Side-chain changes in a minibinder against Mjls_0358

The target was the putative S-adenosyl-L-methionine-dependent methyltransferase Mjls_0358 from Mycobacterium sp.

Target sequence: MRHDNDSWDITTSVGSTALFVAASRALEARKPDPLAVDPYAEVFCRAAGGDWAGLFDAGADPKPDHVLFSEFGEQFVNFQGARTRYFDAYFAAASDAGVRQVVLLAAGLDSRAYRLPWPDGTVVYELDQPRVLEFKREVLAERGEQPVAQRREVAVDLRDDWCAALTAAGFDPARPSAWLAEGLLMYLPATAQEALFSGIDALSAPRSWAAVEESVPMPAEVFAYKREEERAAGEEGTFFTLVYNERHAPAERWFGERGWAAEPTSLADYLTRVGRPAPVDDPEFGAMISAIRLVTATKG

Starting binder: SVYAKFYKIVSDAKTLSKVLLFSEKELKDFFRDILKEEKEEVGDDDDDGDEKIVNSLVYYFFFNFGNVPESFLN

The two are predicted to dock like this:
């Protein structure tokens, strides 16, 4: 969050990470046989200007050598396309089942409120930092784009009482809802993941849906090195609170013990299912793609 | 460890913003420099497998830093 005389710029911090992910979705959308088409992702990159726009522009400042165009980038773009497709299908299924309240936890540059064919009466609640929510709204409004659903911005830090903020914004816990935590859980310690899941469960009426992306913690040897380095220096790195190696019950088990029917799908299996490489035996990449799971749960 | 040094350097928001715009060569050179510095501190002269480590760092960077919420950077 920024409060000084510098204007906030989507390119200067976490906005850059959201743009990196958006650029990946935009590159997938440009493929001849894309897994998912997010037409707003490129709009965000172009609005950011400079080198971000240069990924898509043959003009005066092209970036044809950006790492996203490498073999490494191709794997990440496949991941982003597959993940987008999976959760788009999840929302379609929830809408078909009658859900009209949607909650995006740490929404970032998610464009689903603007691009999915939401049934009439659907409300999409987007929880994130105010500047991210404002950038998204302003960029798309300038181009005459309107949400398909009623979009409600909930400017909140997920470390605060986000359940109260969501309810104050009009969320009705007596009606079914569909939740998404995409690209978030790996940055939460086990206790914070528990609190997030507990909030979802507490606010979910019967026949509510929840979907999460989760991964195994980083390898123990990497985490142990980082903890030793910080402890020896007398520091507590806030970044290591984002990438934890604590054991936590998988989402399938956590939700299953609380009356949800949960089904995990590994990223590797899903990539194979949709016809993309899943190099699980690759010595440099295989462990990473084998660790990611996409989970859907429905509450009875 | 090299992974620990990697995390310390890329968790700086200004550094991360620049690294996210690197070419493959620039990104690998950046990680090679991290690996070289770490090896000097621990006295490791064995360069065998360095390129595998660098490539693993590139993948690890994509999946850990390409999606970090703003409130979680220092």
């Amino acid at each position: 969050m920024r409060h000084d005389n510098d204007s906030w710029d989507i390119t200067t911090s976490v906005g850059s990470t959201a743009l990196f992910v958006a650029a990946s979705r935009a590159l997938e959308a440009r493929k001849p046989d894309p897994l998912a088409v997010d037409p707003y992702a490129e709009v965000f990159c172009r609005a950011a200007g400079g080198d971000w726009a240069g990924l898509f522009d043959a003009g005066a400042d092209p970036k044809p050598d950006h790492v996203l165009f490498s073999e490494f980038g191709e794997q990440f773009v496949n991941f982003q396309g597959a993940r987008t497709r999976y959760f788009d299908a999840y929302f379609a299924a929830a809408s078909d089942a009658g859900v009209r309240q949607v909650v995006l936890l740490a929404a970032g540059l998610d464009s689903r409120a603007y691009r999915l064919p939401w049934p009439d009466g659907t409300v999409v609640y987007e929880l994130d930092q105010p500047r991210v929510l404002e950038f998204k709204r302003e960029v798309l409004a300038e181009r005459g784009e309107q949400p398909v659903a009623q979009r409600r911005e909930v400017a909140v830090d997920l470390r605060d009482d986000w359940c109260a903020a969501l309810t104050a914004a009009g969320f009705d816990p007596a009606r079914p809802s569909a939740w998404l935590a995409e690209g978030l859980l790996m940055y939460l310690p086990a206790t914070a993941q528990e609190a997030l899941f507990s909030g979802i469960d507490a606010l979910s009426a019967p026949r509510s849906w929840a979907a999460v992306e989760e991964s195994v913690p980083m390898p123990a040897e990497v985490f142990a090195y980082k903890r030793e380095e910080e402890r020896a220096a007398g520091e507590e790195g806030t970044f290591f609170t984002l990438v934890y190696n604590e054991r936590h019950a998988p989402a399938e088990r956590w939700f299953g013990e609380r009356g949800w029917a949960a089904e995990p799908t590994s990223l590797a299996d899903y990539l194979t299912r949709v016809g993309r490489p899943a190099p699980v035996d690759d010595p440099e990449f295989g462990a990473m793609i084998s660790a990611i799971r996409l989970v859907t749960a429905t509450k009875g | 460890s090299v992974y620990a040094k990697f995390y310390k350097i890329v968790s700086d928001a200004k550094t991360l913003s620049k690294v996210l715009l690197f070419s493959e060569k620039e990104l690998k050179d950046f990680f090679r420099d991290i690996l070289k510095e770490e090896k000097e501190e621990v006295g490791d002269d064995d360069d065998d497998g360095d390129e595998k480590i660098v490539n693993s760092l590139v993948y690890y960077f994509f999946f850990n830093f390409g999606n970090v919420p703003e409130s979680f950077l220092n």

All structures and binding outcomes here were computed, and none was measured.

Round 1 made the binder changes L21Y+E24P. L21, in helix 2, rested against target D51 and W52, while E24, in helix 3, touched target S70 and F72. Predicted affinity fell sharply. The variant could not be placed reliably, so there were no contacts to read. Tyrosine may have been too bulky, or proline may have disturbed the turn into helix 3.

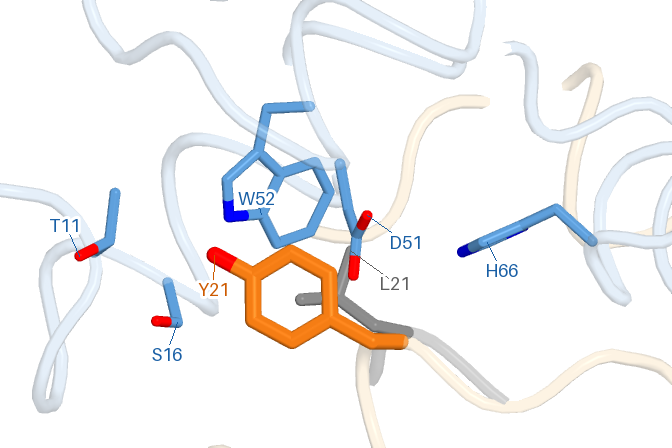
L21Y laid onto the earlier pose near target D51, W52 and H66, with the old side chain gray, the new one orange and target residues blue. These views use one predicted model apiece and draw its polar contacts as dashes; the text follows the consensus of the predictions, so the two can differ.

Round 2 tried S56H+N64L in helix 4 of the starting design. S56 grazed target E284, and N64 made a backbone hydrogen bond to target Y187. The pair was predicted to be harmless but no better, and was not kept. H56 leaned on target E284, while L64 added target M218 and retained the bond, which needed no particular side chain.

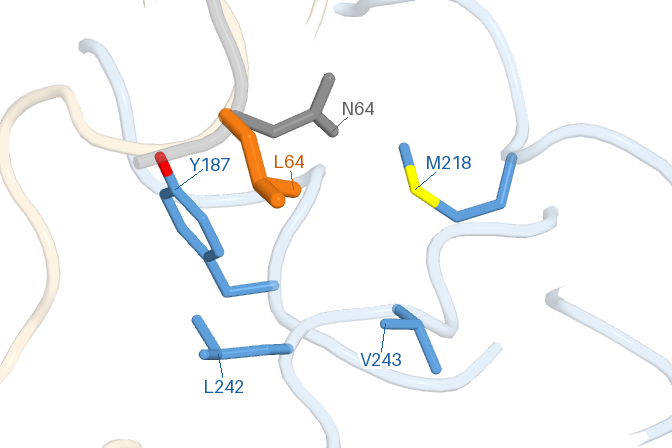
N64L beside target Y187 and M218.

Round 3 introduced F62L+N67D, also in helix 4. F62 lay against target F20, V67, F72, G73 and F76, and N67 touched target V21 and hydrogen-bonded to the target's G183 backbone. Predicted affinity rose, making this the best design so far. L62 kept target F20, V67 and F72, and D67 kept V21 without the bond. Binder Y59 and F63 gained target M288 and Q75, respectively. A smaller residue at 62 may have let the helix settle, or the acid may have suited nearby target R83.

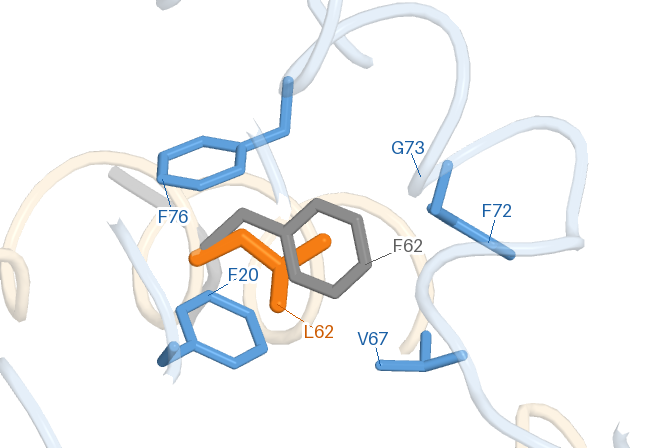
F62L among target F20, V67, F72, G73 and F76.

Round 4 added L21D+P69N to that design. L21 sat on target D51 and W52, and P69, in the loop after helix 4, on target L184 and Y187. The changes were predicted to be very harmful, and no dependable binding mode emerged. Aspartate could have repelled target D51, and losing proline could have loosened the loop.

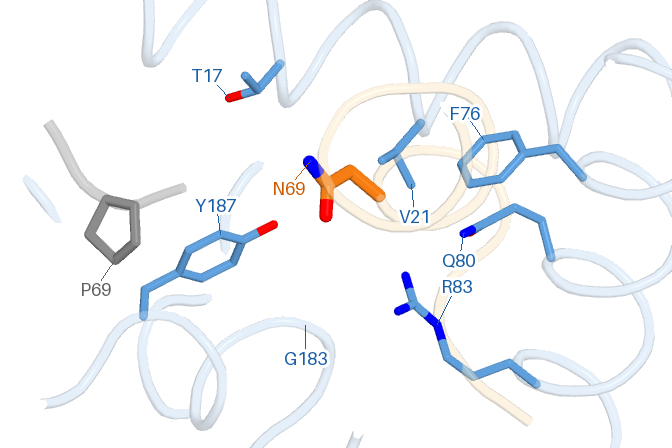
P69N laid onto the earlier pose, near target T17, G183 and Y187.

Round 5 tested A13Y+N55L. A13, in helix 2, brushed target S13, while N55, in helix 4, touched target F72 and hydrogen-bonded to target E284. Predicted affinity fell a long way. Y13 only skimmed target T12. L55 still touched E284 but lost the bond and F72, and binder Y59 and F63 both lost target Q75. Leucine's side chain cannot hydrogen-bond, a plausible cause, though the tyrosine may have contributed.

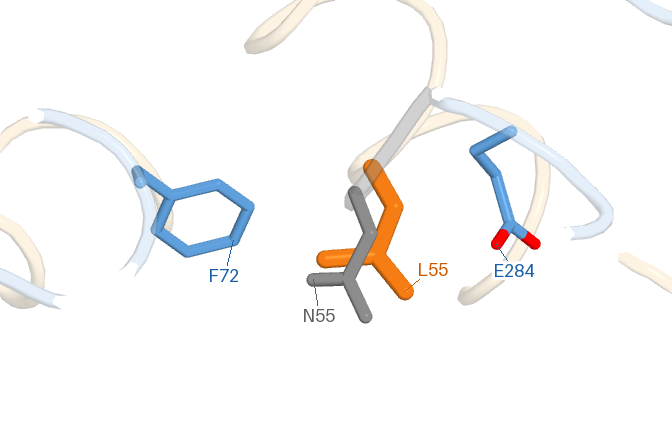
N55L with target F72 and E284.

Round 6 combined L21H+L35S, replacing the leucine on target D51 and W52 and a helix 3 leucine on target Y225. This was predicted to be strongly harmful, and the binder's placement became uncertain. Both changes made a hydrophobic side chain more polar, which may have weakened the interface or the binder's own fold.

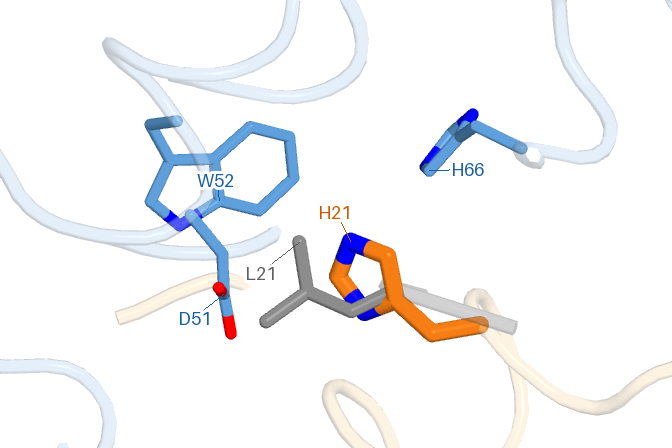
L21H laid onto the earlier pose beside target D51, W52 and H66.

Round 7 made A4T+Y59F. A4, in helix 1, just reached target E235, and Y59, in helix 4, spanned target F72, Q75, E284, F285 and M288. Predicted affinity fell steeply. T4 had no stable contact, F59 traded target E284 for I289, and binder F63 lost target F285. The tyrosine hydroxyl may have held the ring toward the polar rim of this patch, although its removal was not tested alone.

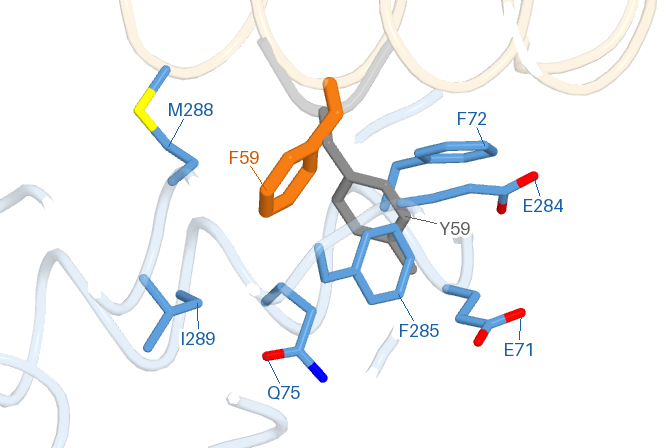
Y59F among target F72, Q75, E284, F285, M288 and I289.

Round 8 tried S1P+L20K. The terminal S1 hardly touched target E230, whereas L20, in helix 2, nestled among target S16, T17, F20 and W52 and made a backbone hydrogen bond to target H66. The pair was predicted to be very harmful and gave no trustworthy pose. Burying a charge against two aromatic rings seemed the likelier problem.

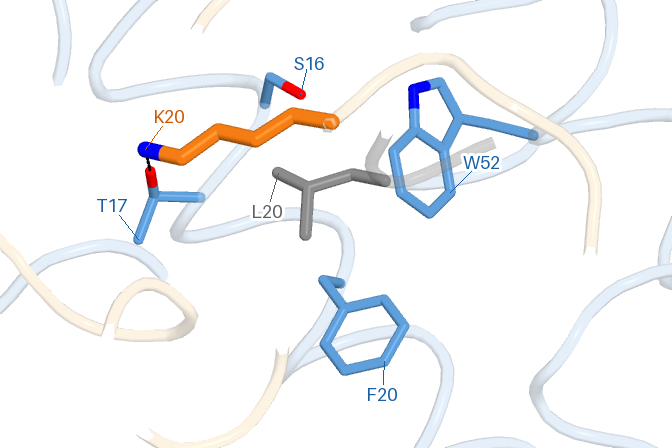
L20K at target S16, T17, F20 and W52.

Round 9 tested Y7F+D67N. Y7, in helix 1, contacted target T238, F239 and L242, and D67 touched target V21. Predicted affinity fell. F7 held no steady contact, and although N67 hydrogen-bonded to target R83, the contacts gained by binder Y59 and F63 in round 3 disappeared. This fit a preference for an acid near R83, but the missing hydroxyl at binder position 7 could equally have explained it.

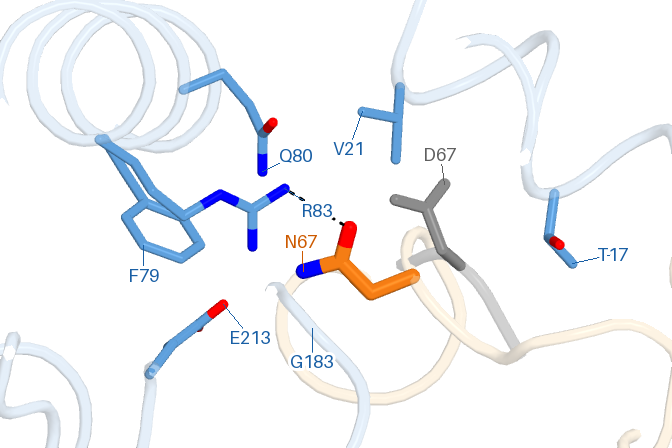
D67N near target V21, R83, G183 and E213.

Round 10 brought in A13K+Y60Q. A13 lightly touched target S13, and Y60, in helix 4, lay on target M218, V243 and M288. The changes were predicted to be helpful and joined F62L+N67D in the best design so far. K13 made no lasting contact, and Q60 kept only M288. The binder shifted, bringing its F65 onto target F239 and its E70 onto target G15. Removing the large ring may have allowed that movement, but neither change was isolated.

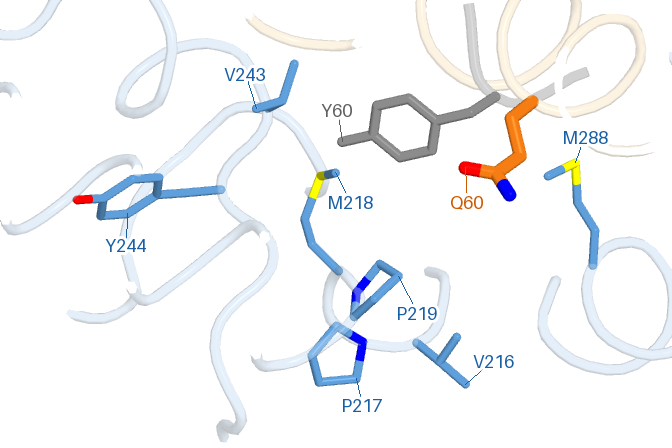
Y60Q beside target M218, V243 and M288.

Round 11 applied L21I+V68E to the new design. L21 touched target D51 and W52, while loop residue V68 lay against target T17 and Y187 and made backbone hydrogen bonds to both. Predicted affinity fell. I21 kept its partners, and E68 kept both bonds but stopped packing against T17. The pose moved, separating binder F65 from target F239 and binder F72 from target Y187. Charge may have fitted poorly in the valine's place, or isoleucine's branching may have nudged helix 2.

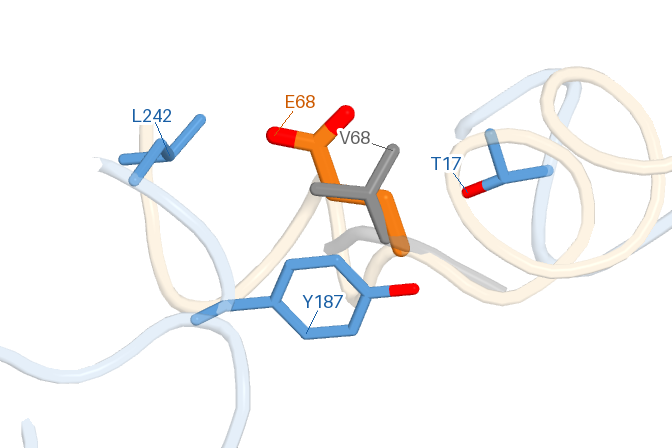
V68E with target T17, Y187 and L242.

Round 12 paired N64M+E70H. N64 had its backbone bond to target Y187, and loop residue E70 lay along target G15, S16 and T17, hydrogen-bonding to the S16 backbone. This was predicted to be harmful. M64 added target M186, V243 and M288, but H70 touched only target V14 and G15 and lost the bond. Carboxylates are good partners for backbone amides, so that loss may have outweighed the extra packing.

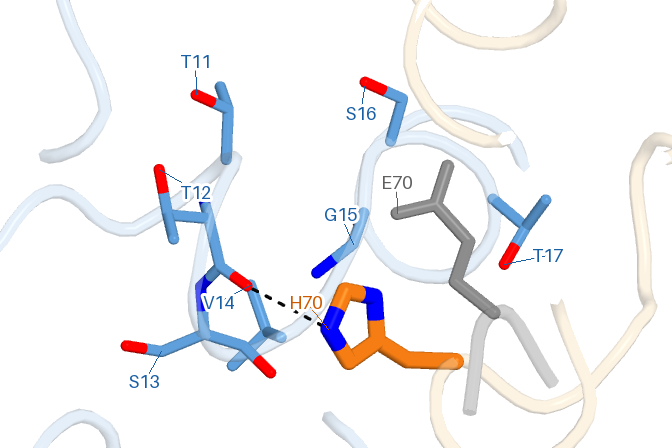
E70H along target V14, G15, S16 and T17.

Round 13 made K52H+E70Y. K52, in helix 4, touched target P283 and E284, and E70 again started on target G15 through T17. Predicted affinity fell. H52 hydrogen-bonded to target E284, while Y70 moved to target V14, Q129 and V132. Both replacements of E70 had thus lost the bond to target S16, suggesting that it mattered, though each came with another change.

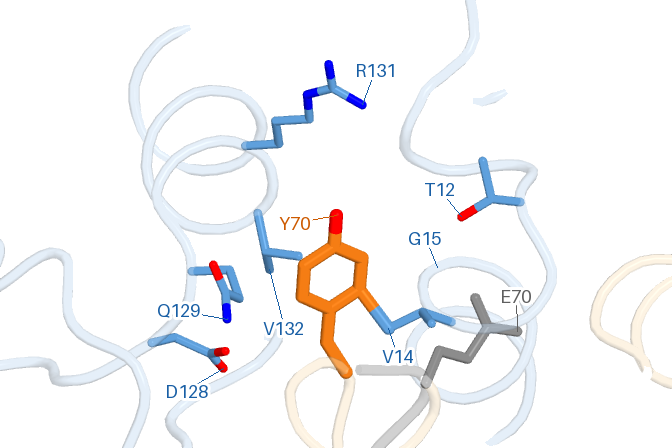
E70Y near target V14, Q129 and V132, with the old binder laid onto the new pose.

Round 14 tried V58I+Q60L in helix 4, where V58 touched target F72 and Q60 touched target M288. Predicted affinity was essentially unchanged, and neither change was carried forward. I58 stayed on F72, and L60 added target F239 and F240. Binder position 60 apparently tolerated polar and nonpolar side chains of moderate size.

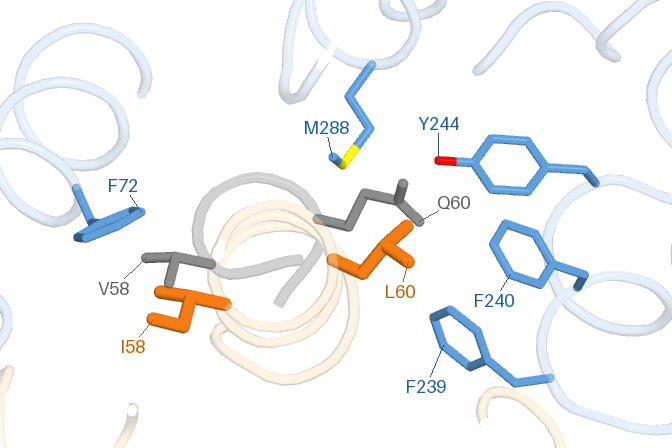
Q60L and V58I with target F72, F239, F240 and M288.

Round 15 tested K8R+N64I. K8, in helix 1, touched and hydrogen-bonded to target Y225, and N64 offered only its backbone bond to target Y187. Predicted affinity rose, and both changes were kept. R8 had no steady partner, while I64 retained the bond and reached target M288. Binder L62 regained target V67, and binder D67 left target V21. Isoleucine's shape may have suited the site, but hydrophobicity alone was no explanation: the leucine and methionine variants, with different companion changes, had brought no gain. R8 may also have contributed.

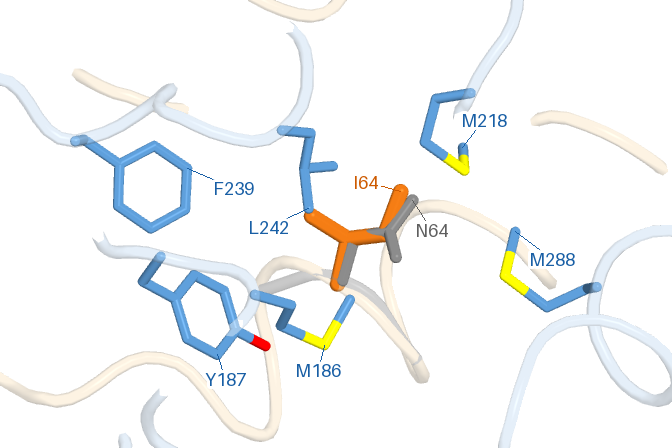
N64I among target Y187, M218, F239 and M288.

The best design overall carried K8R+A13K+Y60Q+F62L+N64I+N67D, and its predicted affinity was far above that of the start, with a confidently modelled interface.

Final binder: SVYAKFYRIVSDKKTLSKVLLFSEKELKDFFRDILKEEKEEVGDDDDDGDEKIVNSLVYQFLFIFGDVPESFLN

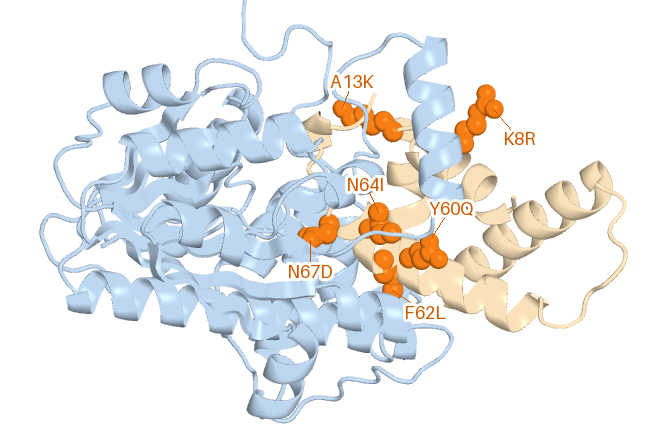
The whole final complex, with the target pale blue, the binder pale orange and side chains that differ from the start as orange spheres.

Taken together, the predictions favored leucines at binder positions 20 and 21, around target W52, and a hydrophobic helix 4 face of V58, Y59, L62 and F63 against the target patch containing F72, F76 and F285. Beside target E284, they favored keeping the polar groups of binder N55 and Y59. The preferred design had a medium-sized residue at binder position 60, isoleucine at 64 and aspartate at 67, which formed a salt bridge with target R83 despite nearby target E213. In the binder's tail, it kept nonpolar V68, P69 and F72 on target Y187, and E70 bonded to the target's S16 backbone.

Since the changes came in pairs, the cautions remained inferences. The predictions argued against charge at binder positions 20 and 68, any tested replacement of L21, removal of the Y7 or Y59 hydroxyl, leucine at 55 and aromatic rings at 70. Extra contacts alone did not reliably raise predicted affinity.